User: The target is mycothiol acetyltransferase from Micrococcales, and the binder is a nanobody. The site poses a mixed problem: an exposed strand edge wants backbone partners, greasy patches want to be buried, and nearby arginines bring positive charge. One surface has to satisfy all three. These are the starting sequences.
Target: MTLSRSTTGGATQGRSAIRVRPAGEDDLASIARIERRAARGANLDQVRLAMADPGRLVVVATIDDAVAGWAKTHWWPYSDGPAPVGHYLGGITVDPEARRRGVGAALTQARMDWVSGRASFVCYVVNATNAASIALHRRWGFHEVARATSFHTIQFTGGSGVLLRAGLDGMPQEA
Starting nanobody: QVQLQESGGGLVQPGGSLRLSCAASGTISSDYVLGWYRQAPGKERELVASIFSDGSTIYAESVEGRFTISRDNVKNTLYLQMNSLKPEDTAMYYCRDFTSNSWGQGTQVTVSS

In silico complex, binder last:
Amino acid sequence: MTLSRSTTGGATQGRSAIRVRPAGEDDLASIARIERRAARGANLDQVRLAMADPGRLVVVATIDDAVAGWAKTHWWPYSDGPAPVGHYLGGITVDPEARRRGVGAALTQARMDWVSGRASFVCYVVNATNAASIALHRRWGFHEVARATSFHTIQFTGGSGVLLRAGLDGMPQEA
Amino acid sequence: QVQLQESGGGLVQPGGSLRLSCAASGTISSDYVLGWYRQAPGKERELVASIFSDGSTIYAESVEGRFTISRDNVKNTLYLQMNSLKPEDTAMYYCRDFTSNSWGQGTQVTVSS
Repeated sequence: MTLSRSTTGGATQGRSAIRVRPAGEDDLASIARIERRAARGANLDQVRLAMADPGRLVVVATIDDAVAGWAKTHWWPYSDGPAPVGHYLGGITVDPEARRRGVGAALTQARMDWVSGRASFVCYVVNATNAASIALHRRWGFHEVARATSFHTIQFTGGSGVLLRAGLDGMPQEA
Repeated sequence: QVQLQESGGGLVQPGGSLRLSCAASGTISSDYVLGWYRQAPGKERELVASIFSDGSTIYAESVEGRFTISRDNVKNTLYLQMNSLKPEDTAMYYCRDFTSNSWGQGTQVTVSS
């Protein structure tokens, strides 16, 4: 699924649309660059494996054909306490120079749409101190279902993480 | 909580236009994401467009430039203006409030000569 995003609330003259598309092999250099600019790191072999996995999504967001951010989903095939088997929103990184332009929202919308075609719910885990991320995800219907020191293989600085879940069911059934 | 009801579908010739409406009852979050989905027979549902509380919008590439999503906050109504309609736009169209995960019942759009 390819999506594009534009802003319509104010002076919109000269703004470029954000486009989101599946990541390809040619995007790996841009992903590595964005990770470095954000003072993070990515294992590109793991990104490549995720791109090849039909049960996962890796997307890039572009502005004027330049990659401005990327995001992925995870699939966990086992439960870990309150953290269920299923789809999770994974990491998201936005180029620092492209922040506050809606790139993160566009990447999140694309992942929510993709999972909605494949599952009845989606999860997200986050550090309990990241109140901004928790509040932001409420827009897509995420609500807190558990707190723990870890979920699956994910550990949290400060020893506390939050598991959030959004329902994706509710579309009318056939008559 | 939130109940949604679509209207405005129908039969139209290729190149024609329709405007879909989605009336909401109940409270829509002030920090909303609202969207239109469509599903054709035998196909997976797909996102057509979303609108955010800050007025920004997202469109599927297949409809960009032809469809416009908008919201009237006073009437509590979401719209989809569909222009230059094509046979491949034929589908049941559903509105969705992502925050409450509420869906409408759908309205049929059929584009046929």
How does the nanobody meet the site, and how far can the answers be trusted?

Model: All of it is modelled: the structures and the binding outcomes are computed, and nothing here has been measured. In the starting model, the binder's CDR2 runs along the target's first strand, with T57, Y59 and E61 pairing backbone to backbone with target S6, S4 and T2. Binder I58 and F52 cover greasier ground, D31 in CDR1 faces target R139, and CDR3 reaches target Q109 and W140. Each step is compared with the running best, which for now is the start.

User: First mutation: Y59F, in CDR2. Is predicted binding to the target worse or better with it?

Model: Neither; it is predicted to be about unchanged, so Y59 stays. The binder's Y59 pairs through its backbone with target S4, and F59 keeps that pairing. Elsewhere, binder Y37 gains a hydrogen bond to target D113 while S50 loses one to Q109. The tyrosine's hydroxyl made no listed contact, which probably explains why losing it costs little.

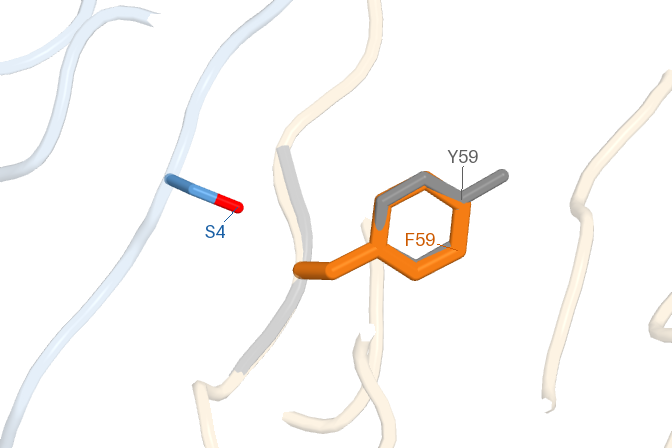
Y59F in close-up, with the old side chain in gray, the new one in orange and target residue S4 in blue. Throughout, dashed lines are the polar contacts of just the one model drawn; the discussion ignores those that don't recur across predictions.

User: Next, T57L, also in CDR2. Up, down, or flat: predicted binding after this mutation?

Model: Flat, by the prediction, and T57 is kept. The backbone pairing with target S6 survives, and L57 also packs against target T7 and T8. In exchange, binder F52 no longer packs on R5. The extra greasy contact falls on polar threonines, which may be why it brings no net gain.

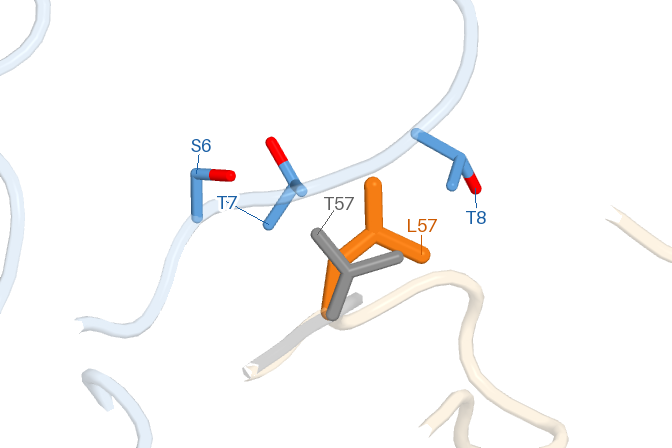
T57L in close-up, with target residues S6, T7 and T8.

User: Now S56R, one position earlier in the loop. Would the binder be expected to bind better or worse?

Model: Far worse, according to the model, so the running best does not change. S56 hydrogen-bonds to target R5 and rests against T7. With R56, the model can't settle on a reliable placement at all. A likely reason is charge: the mutation puts a second positive side chain where the target already has R5.

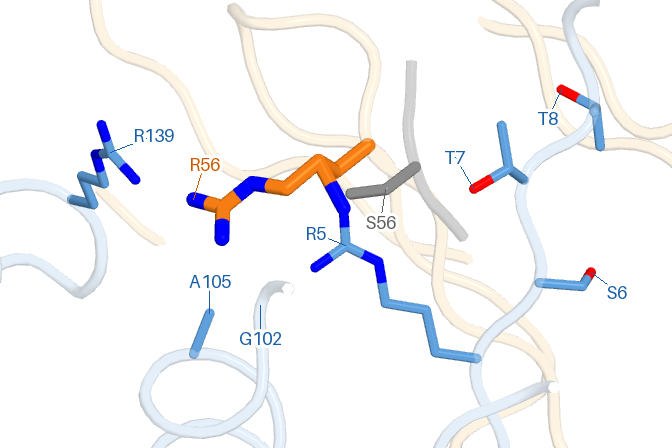
S56R in close-up, with target residues R5, S6, T7, T8, G102, A105 and R139.

User: What about I58Y, in the middle of CDR2? Is predicted binding worse or better?

Model: Worse, and by a wide margin in the prediction; I58 stays. That isoleucine packs against target L3, R5, A106 and Q109. Tyrosine leaves the model without a trustworthy position for the side chain. Its ring is larger and carries a polar hydroxyl, so it probably suits this largely greasy spot poorly.

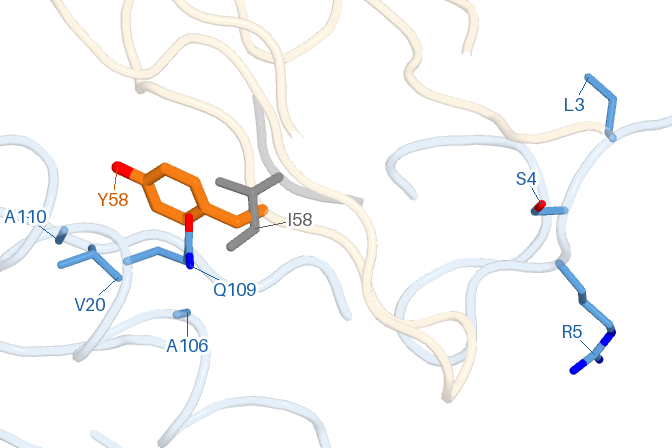
I58Y in close-up, with target residues L3, S4, R5, V20, A106, Q109 and A110.

User: Moving to CDR1: D31W. Up, down, or flat for predicted binding?

Model: Down, steeply, in the computed ranking, and D31 is retained. The aspartate packs on target R139 and forms a salt bridge with it. W31 has no dependable modelled pose. Tryptophan is uncharged and can't replace that salt bridge, which plausibly accounts for much of the loss, though its bulk could matter too.

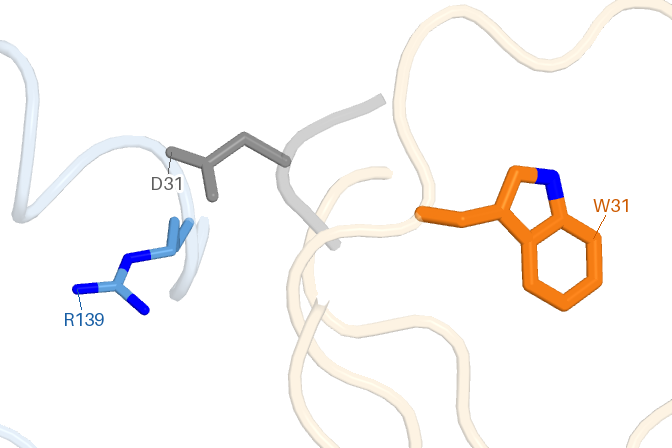
D31W in close-up, laid onto the earlier design's pose, with target residue R139.

User: Then R96K, in CDR3, which keeps the positive charge. Would the binder bind better or worse?

Model: Worse, apparently, in the model's ranking, so R96 remains. The arginine only brushes target S116, G167 and L168, yet K96 holds no lasting contact there. Two gains elsewhere, I58 packing on target S4 and Y94 hydrogen-bonding to the backbone of P172, don't make up for it. Charge alone seems not to be enough; arginine's larger polar head may matter.

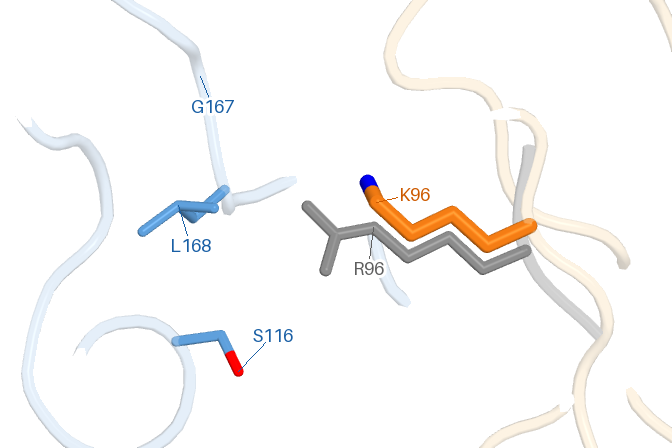
R96K in close-up, with target residues S116, G167 and L168.

User: Back to CDR2 with Y59A, which removes nearly the whole side chain. Is binding predicted to be worse or better?

Model: Neither; the predicted ranking is about level, and Y59 is still carried. The pairing with target S4 disappears, leaving A59 in light touch with T2, L3 and S4. Binder L47 also loses its backbone bond to D113. Against that, Y37 gains a hydrogen bond to D113 and E61 a salt bridge with target R19. These gains may offset the losses.

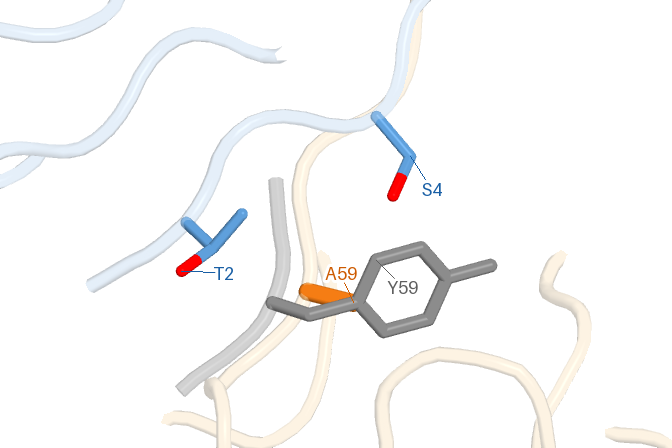
Y59A in close-up, with target residues T2 and S4.

User: S56L returns to the position where arginine was tried. Up, down, or flat: predicted binding?

Model: Up. The model ranks it better, and L56 joins the running best. S56 had its hydrogen bond to target R5 and its contact with T7; L56 packs on R5 instead. Three contacts vanish elsewhere: L47 to D113, S50 to Q109, and F52 on R5. An uncharged, greasy side chain can lie along the carbon chain of an arginine without repelling it, which is a reasonable guess at the benefit.

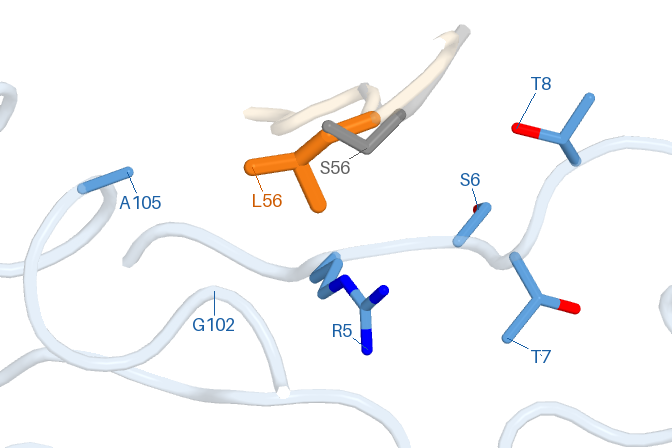
S56L in close-up, with target residues R5, S6, T7, T8, G102 and A105.

User: With L56 in place, try R96Q in CDR3. Would the binder be expected to bind better or worse?

Model: Far worse in the prediction, so R96 stays. Its light contact with target S116, G167 and L168 gives way to no steady contact from Q96. The strand pairing also changes: T57 now pairs with target S4 rather than S6, and the pairings of Y59 with S4 and E61 with T2 are gone. Glutamine is shorter and has no charge, so it probably can't do arginine's job here.

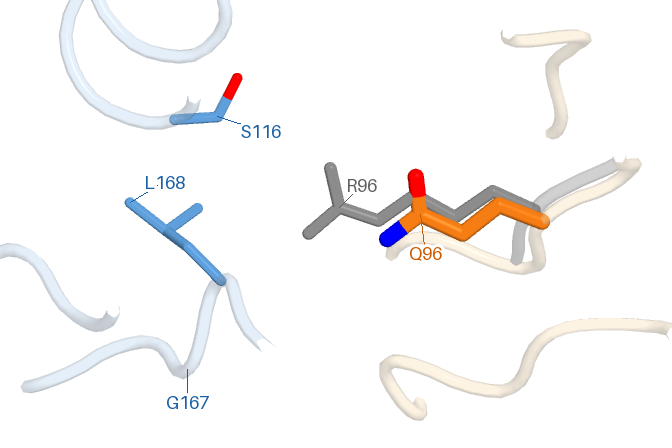
R96Q in close-up, on the design carrying L56, with target residues S116, G167 and L168.

User: Next is G55S, beside L56. Is predicted binding worse or better with this mutation?

Model: Better, as computed, and S55 joins L56 in the running best. G55 had a backbone hydrogen bond to target T8; S55 merely grazes S6 and T7. S50 regains its hydrogen bond to Q109, but the earlier pairings of T57, Y59 and E61 with the target strand are lost. The listed contacts don't really explain the improvement.

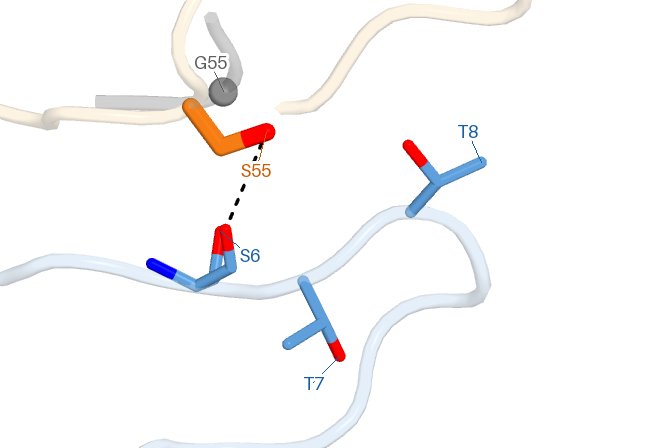
G55S in close-up, with target residues S6, T7 and T8.

User: Does S55 change the answer for R96Q? Up, down, or flat?

Model: Down again, and again by a large predicted margin; R96 is kept. In this running best, R96 hydrogen-bonds to target S116, and Q96 loses that without finding a steady replacement. Binder V33 also leaves W140, while S50 and F52 lose their contacts with Q109. The same inference holds: glutamine seems too short and lacks the charge.

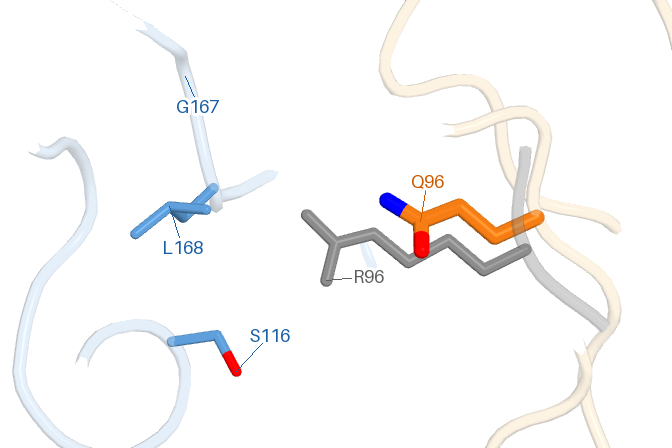
R96Q in close-up, on the design carrying L56 and S55, with target residues S116, G167 and L168.

User: Staying in CDR3, F98T. Would the binder bind better or worse?

Model: Much worse, the model predicts, so F98 stays. The phenylalanine packs on target Q109 and W140; T98 keeps only W140. D31 loses its salt bridge with R139, and R45 its packing on S116. New contacts from Y37 to Q109 and D113, and from S53 to R139, don't compensate. Threonine is small and has no aromatic ring, so it likely covers W140 less well.

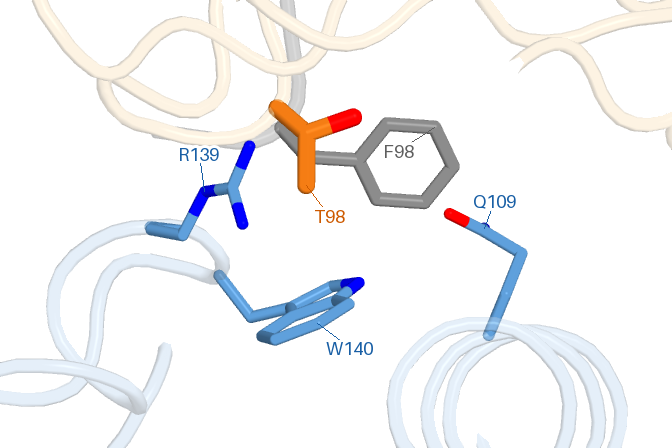
F98T in close-up, with target residues Q109, R139 and W140.

User: Position 59 once more, now Y59Q. Is predicted binding worse or better?

Model: Worse, on the model's estimate, and Y59 is retained. In this running best, Y59 pairs backbone to backbone with target T2. Q59 gives that up for a hydrogen bond to S4, and F52 stops packing on Q109. One polar bond may not repay the lost strand pairing.

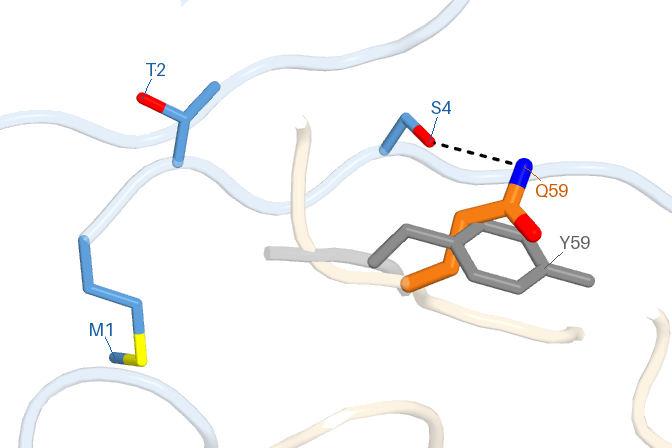
Y59Q in close-up, with target residues M1, T2 and S4.

User: L56E would put a negative charge near target R5. Up, down, or flat for predicted binding?

Model: Down, and far down in the prediction; L56 stays. L56 packs on target L3 and G102. E56 does form a salt bridge with R5, and T57, Y59 and E61 gain strand contacts. Still, Y37 loses its bond to D113, F52 its packing on Q109, and R96 its bond to S116. A charged group can't replace leucine's greasy contact with L3, which may outweigh the new salt bridge.

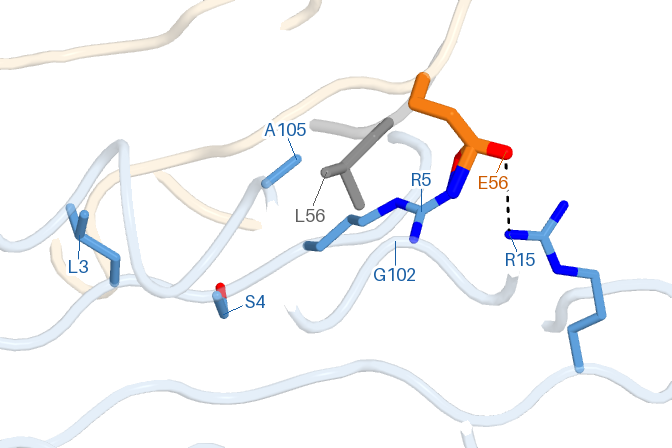
L56E in close-up, with target residues L3, S4, R5, R15, G102 and A105.

User: And L56G, which removes the side chain there? Would the binder be expected to bind better or worse?

Model: Far worse, by the computed ranking, so leucine holds its place. G56 just skims target L3, S4 and R5. Y37 loses its bond to D113, and F52 its packing on Q109 and R139. With no side chain, glycine can't bury anything greasy, the likeliest reason for the drop.

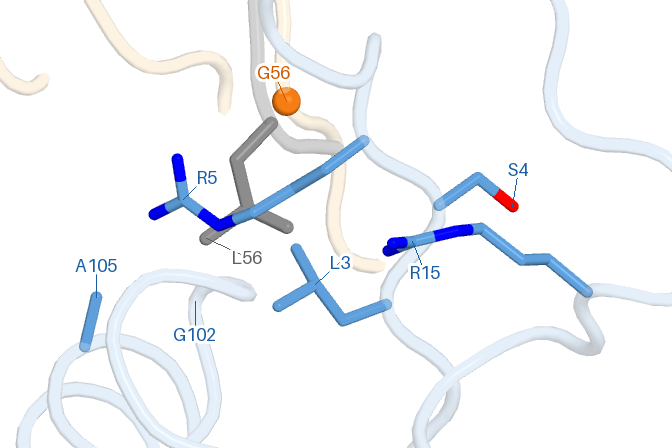
L56G in close-up, with target residues L3, S4, R5, R15, G102 and A105.

User: Now I58L, a swap between two greasy side chains of the same size. Is predicted binding worse or better?

Model: Better, according to the prediction, and L58 enters the running best. I58 packs on target M1, L3, A106 and Q109; L58 keeps M1, L3 and Q109, and trades A106 for T2. F52 loses its packing on R139. Leucine's different branching may simply fit this greasy patch better, but the contacts alone don't settle it.

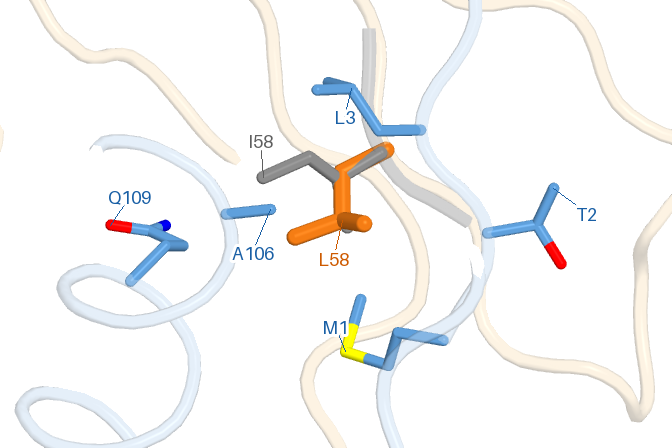
I58L in close-up, with target residues M1, T2, L3, A106 and Q109.

User: So what is the final design?

Model: It carries S56L, G55S and I58L, and is predicted to bind far better than the start.
Final nanobody: QVQLQESGGGLVQPGGSLRLSCAASGTISSDYVLGWYRQAPGKERELVASIFSDSLTLYAESVEGRFTISRDNVKNTLYLQMNSLKPEDTAMYYCRDFTSNSWGQGTQVTVSS

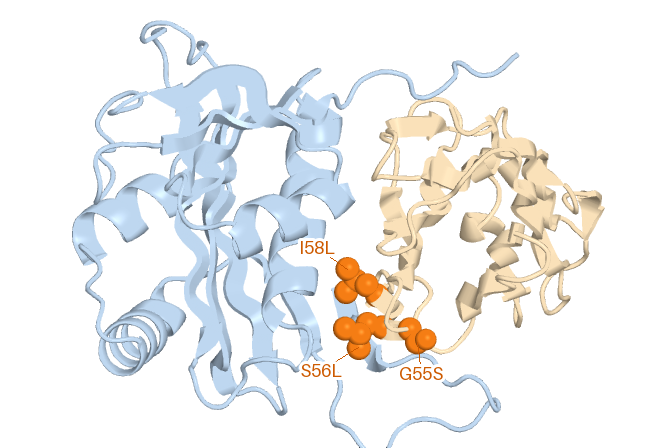
The whole final complex, with the target in pale blue, the binder in pale orange and the changed side chains as orange spheres.

User: What does this target want from a binder?

Model: The predictions favor a greasy, uncharged side chain at 56, beside target L3 and R5: leucine beats serine, while arginine, glutamate and glycine all rank far below the running best of their step. Position 58 also wants a compact greasy residue, leucine over isoleucine, and not tyrosine. Serine at 55 is favored over glycine, for reasons the contacts leave open.

In CDR3, keep arginine at 96, near target S116, since both lysine and glutamine lose ground. Keep phenylalanine at 98 against Q109 and W140; threonine is the only alternative tried. In CDR1, aspartate at 31 suits R139, though tryptophan alone can't separate lost charge from added bulk.

Along the strand edge, backbone pairing does much of the contact work, and side chains look freer. Leucine at 57 is neutral, as are phenylalanine and alanine at 59, all tested on the starting design; glutamine at 59, tested later, is worse. What to avoid is positive charge beside R5, or giving up greasy cover on L3 to gain a salt bridge.